# A nanobody interface on the archaeal protein MJ0691

MJ0691 is a DNA-binding protein from Archaea, and the sequence studied here may represent one domain of it. The site lay in its C-terminal half, where two helices flank a connecting loop. All structures and outcomes below are computational predictions, and none was measured in the laboratory.

Target sequence: MDVEEIKRKKLLELQKKLAEQQQQEEALLEAEMQKRALLRKILTPEARERLERIRLARPEFAEAVEVQLIQLAQLGRLPIPLSDEDFKALLERISALTKRKREIKIVRK

Starting nanobody: QVQLQESGGGLVQAGGSLRLSCAASGSSIDDYWAGWYRQAPGKQREFVAISLGDLALAAGSVKGRFTISRDNAKNTVYLQMNSLEPEDTAVYYCNVWNPINDYWGQGTQVTVSA

Backbone model:
Amino acid sequence: MDVEEIKRKKLLELQKKLAEQQQQEEALLEAEMQKRALLRKILTPEARERLERIRLARPEFAEAVEVQLIQLAQLGRLPIPLSDEDFKALLERISALTKRKREIKIVRK
Amino acid sequence: QVQLQESGGGLVQAGGSLRLSCAASGSSIDDYWAGWYRQAPGKQREFVAISLGDLALAAGSVKGRFTISRDNAKNTVYLQMNSLEPEDTAVYYCNVWNPINDYWGQGTQVTVSA
């Protein structure tokens, strides 16, 4: 096997990896767009603005909230659209649950 | 295993009030979501209210008139229904759920006459 054949095989492998990475990135973008479209139906504009501020400051918490909202909405267990007042109350409840689970973990250590 | 028993339904005149109760047995529902749903004849089931801990949210159509609450010591969920209208006539269902379990009551009839 000569040097040119080895270079050709290596180039083909790199092209495969790039294509797979592009497909993964496109799938992630599409999922994010679909998630945002659902959230526009679930939340009033003021509530969406609050969620955007949370996403900038605490992105992991924002994602947990988004998952919860979509699940509740899909089960028909949420007033739609959710006002900013009601969204704020829901956020406080979700945040309290997260703190309680975190405190239990610390005690075990 | 949780079993739910609704009570407090009945016939009431428009403008009146009722309090629905949902008594849970078997296990504590303290960490469960609790909700009330209703279904009028020929219509799809409709969301009324949900609660988790001290959170209480109601559907826009009943906001200000209906209030969900719970008494953890009695393992019971309530729906206080004020200023009742004929359009509130339905079978009301209690529901408690978490990521693993989803329990429903048998329903209680509420009839509001003009």

Residues are numbered sequentially along each chain, without an antibody numbering scheme, and all substitutions were in the binder. Initially, binder Tyr37, Phe47, Ile50, Asn95, Trp97 and Asp102 surrounded Arg77 in the target's loop. The binder's CDR2 lay against target Pro79 and the helix bearing Asp86, Ala89, Leu90 and Arg93. Each candidate was built on and compared with the best design so far, called the reference.

## CDR2 and the neighbouring aromatic position

The first candidate combined I50Y, L57R and A59Y. Binder Ile50 had packed against target Arg77 and Leu57 against target Pro79 and Asp86, while Ala59 grazed that proline. In this mutant, predicted binding was diminished. No reliable pose emerged, perhaps because three larger side chains crowded the loop.

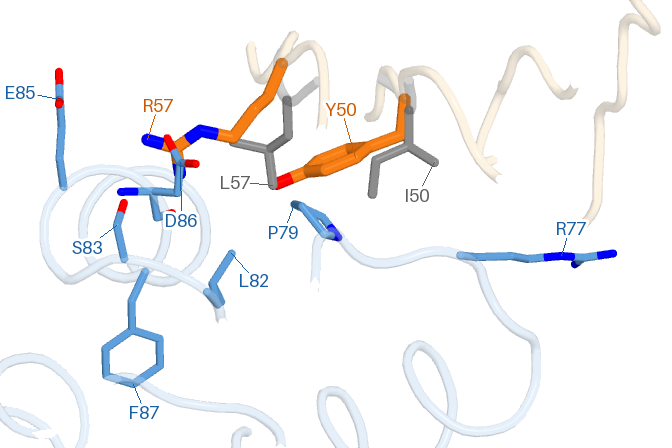
L57R and I50Y overlaid on the reference pose near target Arg77, Pro79 and Asp86, with old side chains gray, new ones orange and target residues blue. Dashes in these pictures mark polar contacts in a single prediction; the text goes by what most predictions agree on, which may be fewer bonds.

The next candidate carried L52H, L57I and W97F. Binder Leu52 had rested on target Arg93, Leu57 on target Pro79 and Asp86, and Trp97 on target Leu72 and Arg77. With these installed, the nanobody was predicted to be a superior binder, and it became the reference. His52 added a hydrogen bond to target Arg93, Ile57 also reached target Leu82, and Phe97 kept both of the tryptophan's partners. Histidine can both pack against arginine and accept a hydrogen bond from it, although its contribution was not isolated.

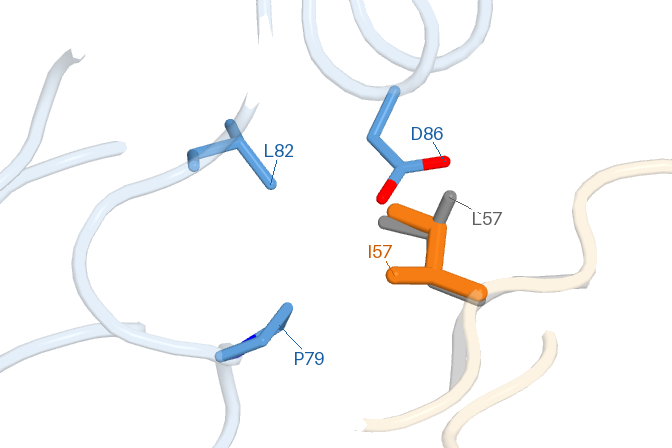
L57I beside target Pro79, Leu82 and Asp86.

G53Y and I57H replaced a glycine that skimmed target Arg93 and the isoleucine lying on target Pro79, Leu82 and Asp86. The pair was judged a likely major setback. The complex could not be modelled with confidence; histidine may have suited the largely nonpolar patch poorly, or tyrosine may have lacked room.

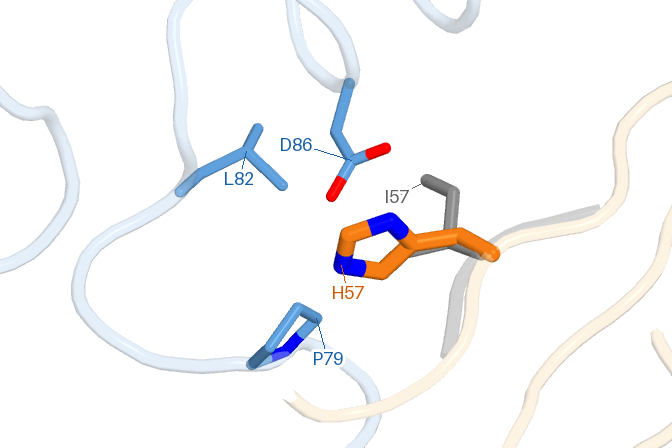
I57H overlaid on the reference pose, with target Pro79, Leu82 and Asp86.

I50V and F97G shortened two side chains that touched target Arg77, the second of which also met target Leu72. Together they weakened predicted binding. The pose shifted: Val50 now met target Leu56, and Gly97 had no steady partner. Binder His52 lost its hydrogen bond, while Leu55 and Ile57 left target Ala89 and Leu82, respectively. Packing around the loop therefore seemed to hold CDR2 in register.

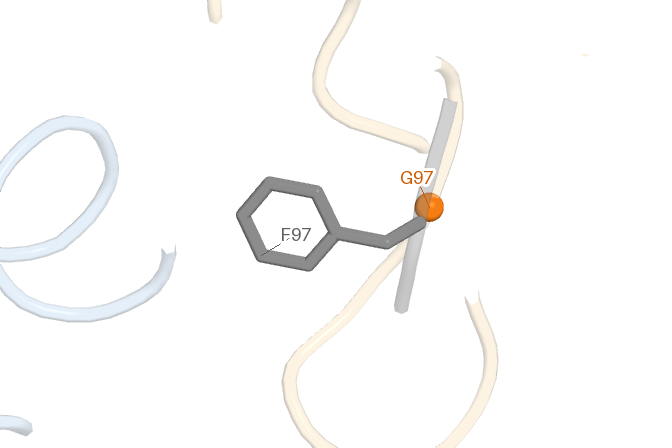
F97G with the old binder laid onto the new pose, where no target residue is near enough to draw.

H52Q, L55Q and F97Q altered the binder's contacts with target Arg93, with the Ala89–Leu90–Arg93 helix face, and with Leu72 and Arg77, respectively. Predicted binding of this mutant was greatly diminished. It had no dependable pose, plausibly because flexible, polar glutamines could not replace two rings and a leucine.

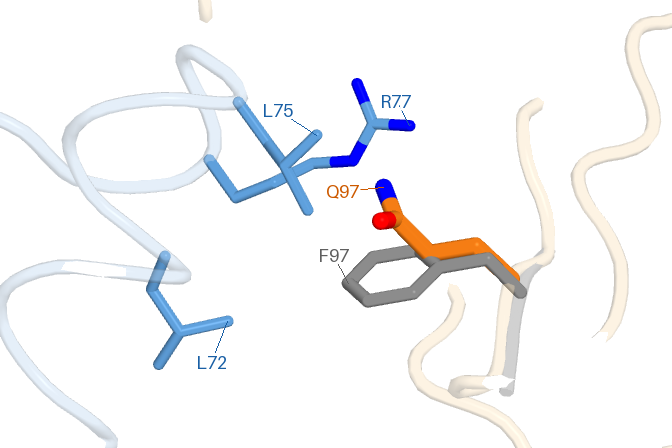
F97Q overlaid on the reference pose, with target Leu72, Leu75 and Arg77.

## The CDR2 rim and the surroundings of target Arg77

A56R and A58Y enlarged two peripheral alanines, the first without a steady partner and the second brushing target Pro79. With both installed, the design was computed to be a superior binder and was carried forward. Arg56 only grazed target Asp86, and Tyr58 remained marginal to target Pro79. Such faint contacts did not explain the gain, though a positive charge near the aspartate may have helped.

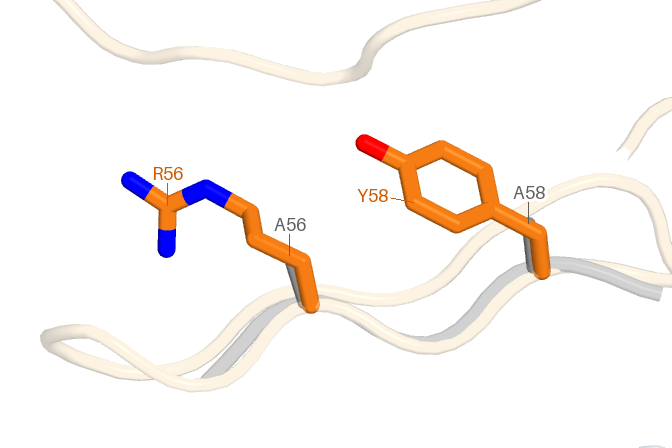
A58Y and A56R, with no target residue close enough to be drawn.

N98D and D102E were made in CDR3, where Asn98 had no stable target contact and Asp102 formed a salt bridge with target Arg77. The combination was a likely setback. Glu102 kept the bridge and Asp98 remained unengaged, so the contacts offered no explanation.

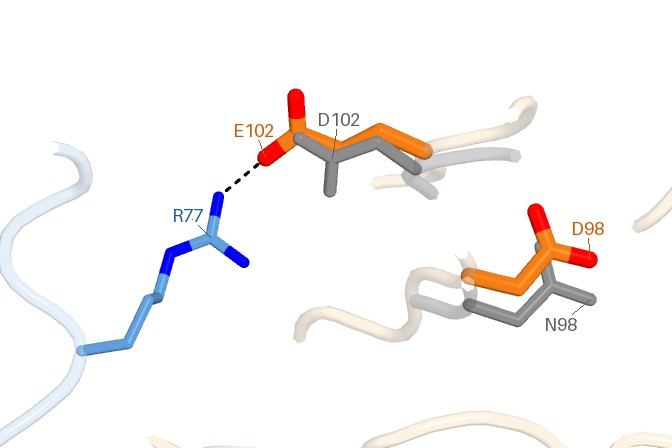
D102E and N98D, shown with target Arg77.

I50L and D102E changed the packing and the salt bridge, respectively, at target Arg77. They weakened binding in the model. The bridge survived, but Leu50 only skimmed target Arg77 and Leu78, and binder His52 stopped packing against target Arg93. Isoleucine's branching may have fitted the loop better than leucine's.

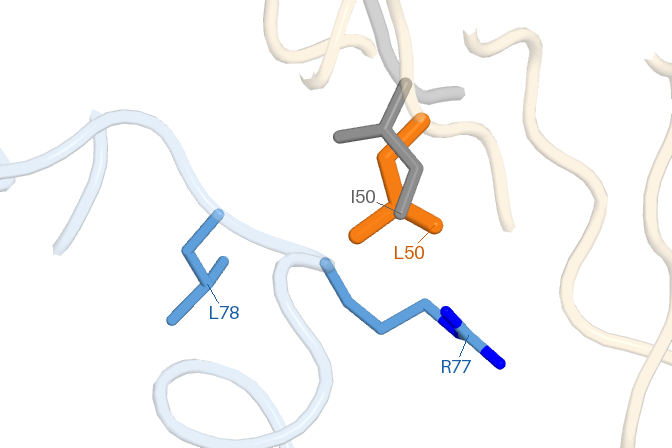
I50L beside target Arg77 and Leu78.

W33D, R56A and D102I replaced a CDR1 tryptophan now spanning target Leu72 and Leu90, the arginine near target Asp86, and the aspartate paired with target Arg77. Expected binding fell sharply in this mutant. No credible pose was found, consistent with placing a charge against leucines while depriving the target arginine of its counter-charge.

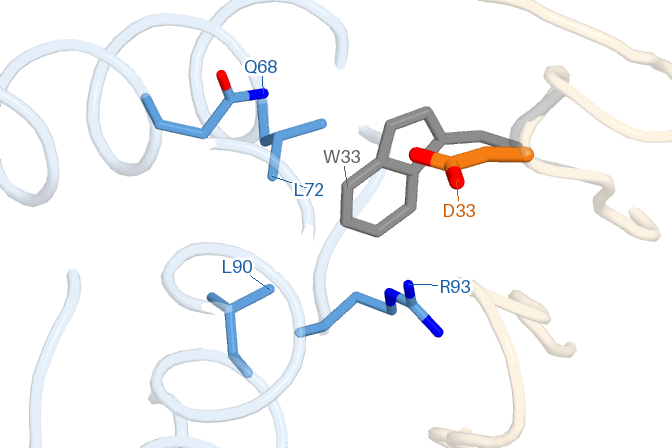
W33D overlaid on the reference pose, with target Gln68, Leu72, Leu90 and Arg93.

R56G and F97G removed a light touch on target Asp86 and the ring lying against target Leu72 and Arg77. With these glycines installed, the nanobody was predicted to be a far inferior binder. Its placement was uncertain, probably reflecting lost packing and more flexible loops.

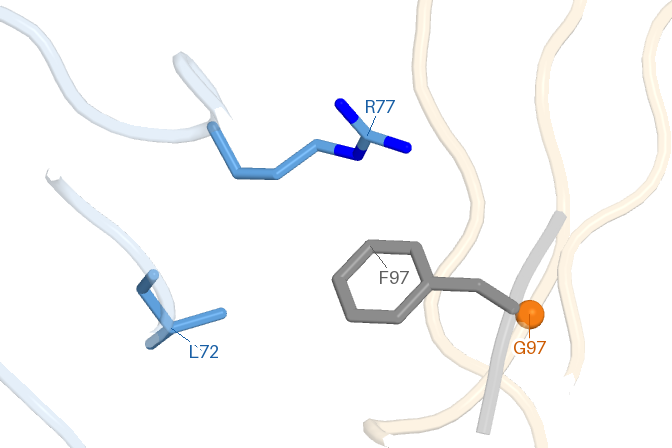
F97G overlaid on the reference pose, with target Leu72 and Arg77.

## Packing and charge along the target loop

I57L and F97W restored the starting residues opposite target Pro79, Leu82 and Asp86, and opposite target Leu72 and Arg77. This was likely a wash, and the reference was retained. Trp97 kept both partners, but Leu57 missed target Leu82, and binder Tyr37 and Ile50 no longer packed on target Arg77. The tolerance of this reversal suggested, without proving, that His52 had mattered most in the earlier triple substitution.

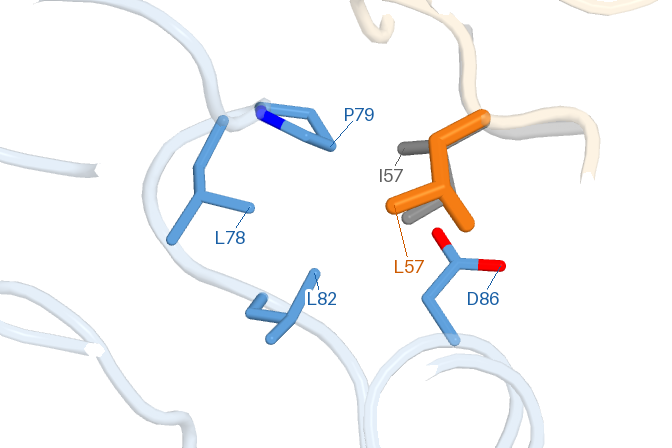
I57L beside target Leu78, Pro79, Leu82 and Asp86.

I50E and R56E put acids in place of the isoleucine against target Arg77 and the arginine near target Asp86. They severely weakened predicted binding. No trustworthy pose remained; Glu50 may have been too buried despite the nearby arginine, and Glu56 may have repelled the aspartate.

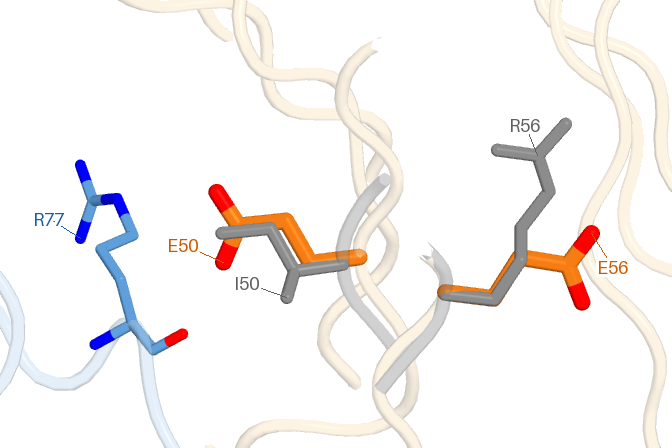
I50E and R56E overlaid on the reference pose, with target Arg77.

L55I and I57T modified the residues covering target Ala89, Leu90 and Arg93, and target Pro79, Leu82 and Asp86. The mutant's computed binding was much diminished. The model did not settle on a pose, suggesting that altered branching at 55, a smaller polar group at 57, or both spoiled a close fit.

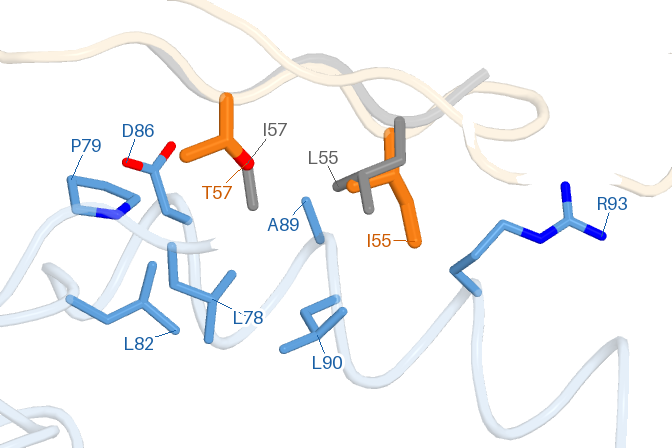
I57T and L55I overlaid on the reference pose, with target Pro79, Leu82, Asp86, Ala89, Leu90 and Arg93.

I50F and Y58G exchanged the isoleucine on target Arg77 for a ring and removed the tyrosine bordering target Pro79. With these in place, the design was expected to be a markedly inferior binder. It could not be placed reliably, perhaps because phenylalanine overfilled its space or glycine loosened CDR2.

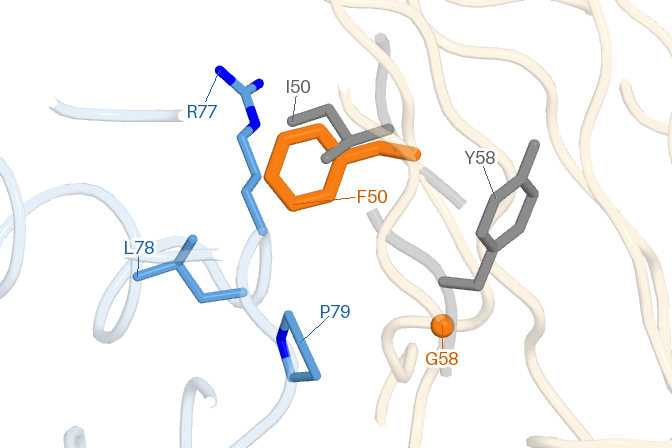
I50F and Y58G, shown with target Arg77, Leu78 and Pro79.

N95E and D102E changed two partners of target Arg77, a hydrogen-bonding asparagine and a salt-bridging aspartate. The pair was a likely improvement and became the reference. Both glutamates formed salt bridges with the arginine, whose guanidinium group can engage two carboxylates. Since D102E had also appeared in two poorer candidates, the new charge at 95 was the more plausible cause, though it was never tried alone.

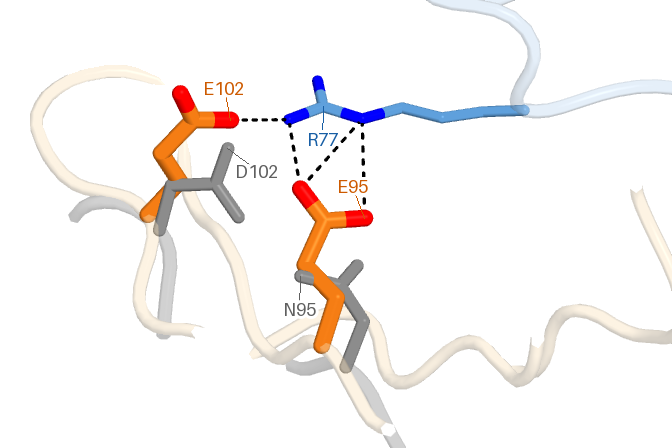
N95E and D102E beside target Arg77.

## Side chains facing the target helices

L55V and I57Y shrank the residue on target Ala89, Leu90 and Arg93 and enlarged the one on target Pro79, Leu82 and Asp86. They strongly weakened modelled binding. No convincing pose resulted; valine may have fallen short of the helix, while tyrosine may have been too bulky.

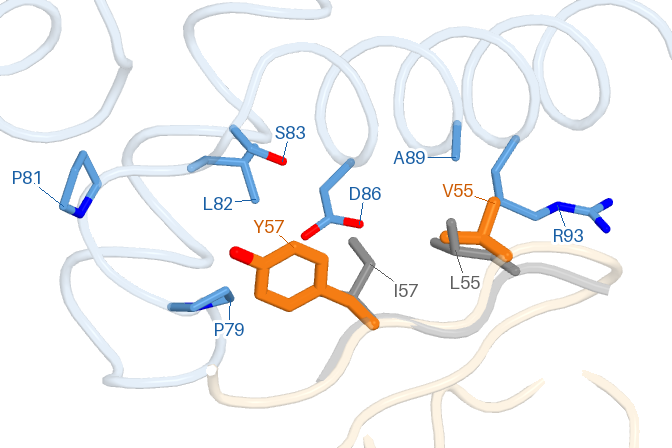
I57Y and L55V overlaid on the reference pose, with target Pro79, Leu82, Asp86, Ala89 and Arg93.

W33R, I50R and F97M replaced the tryptophan on target Leu72 and Leu90, the isoleucine on target Arg77, and the phenylalanine on target Leu72 and Arg77. In this mutant, predicted binding dropped steeply. The binding mode was unresolved, plausibly because two aromatic rings were lost and positive charges were introduced near the target's arginines.

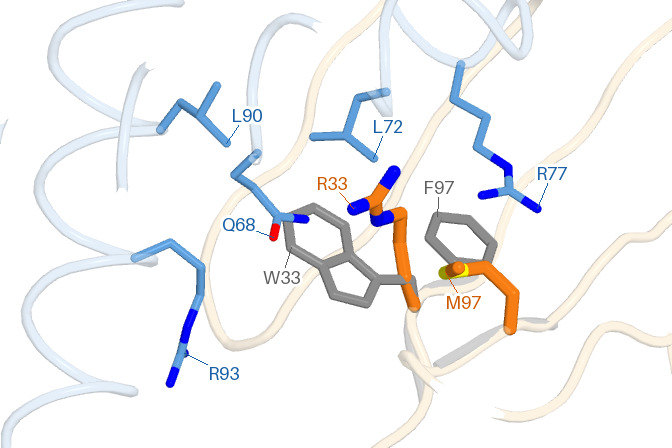
W33R and F97M overlaid on the reference pose, with target Leu72, Arg77, Leu90 and Arg93.

## The resulting interface

The best design carried L52H, A56R, L57I, A58Y, N95E, W97F and D102E. It was predicted to bind far better than the starting nanobody, with a confidently modelled interface.

Final nanobody: QVQLQESGGGLVQAGGSLRLSCAASGSSIDDYWAGWYRQAPGKQREFVAISHGDLRIYAGSVKGRFTISRDNAKNTVYLQMNSLEPEDTAVYYCEVFNPINEYWGQGTQVTVSA

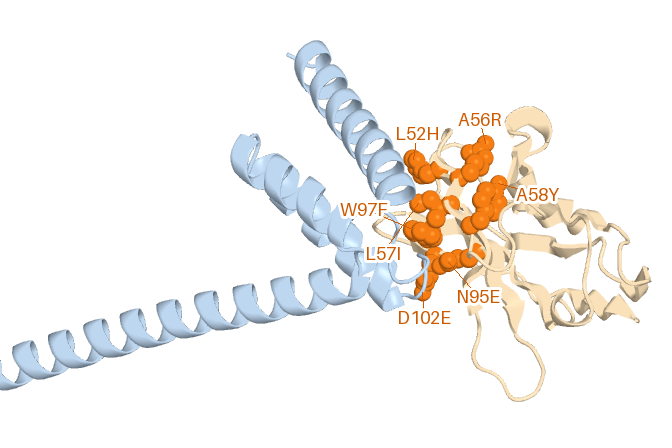
The final complex, with the target pale blue, the binder pale orange and side chains that differ from the start as orange spheres.

The predictions favored enclosing target Arg77 with both packing and charge: binder Tyr37, Phe47, Ile50 and an aromatic ring at 97 against its side chain, and acids at 95 and 102 for salt bridges. Along the helices, they favored binder Trp33 across target Leu72 and Leu90, His52 hydrogen-bonded to target Arg93, and Leu55 on the Ala89–Leu90–Arg93 face. Binder position 57 accepted isoleucine or leucine against target Pro79. At the rim, binder Lys63 paired with target Glu85, and Arg56 with Tyr58 was preferred for reasons that remained unclear.

Because substitutions were always combined, the cautions apply to patterns more than to single residues. The predictions disfavored every candidate that replaced binder Ile50 or Leu55, put a charge at 33, removed the ring at 97, or placed a polar or aromatic residue at 57. Overall, they favored closely fitted nonpolar side chains, with polar groups positioned to meet the target's two arginines.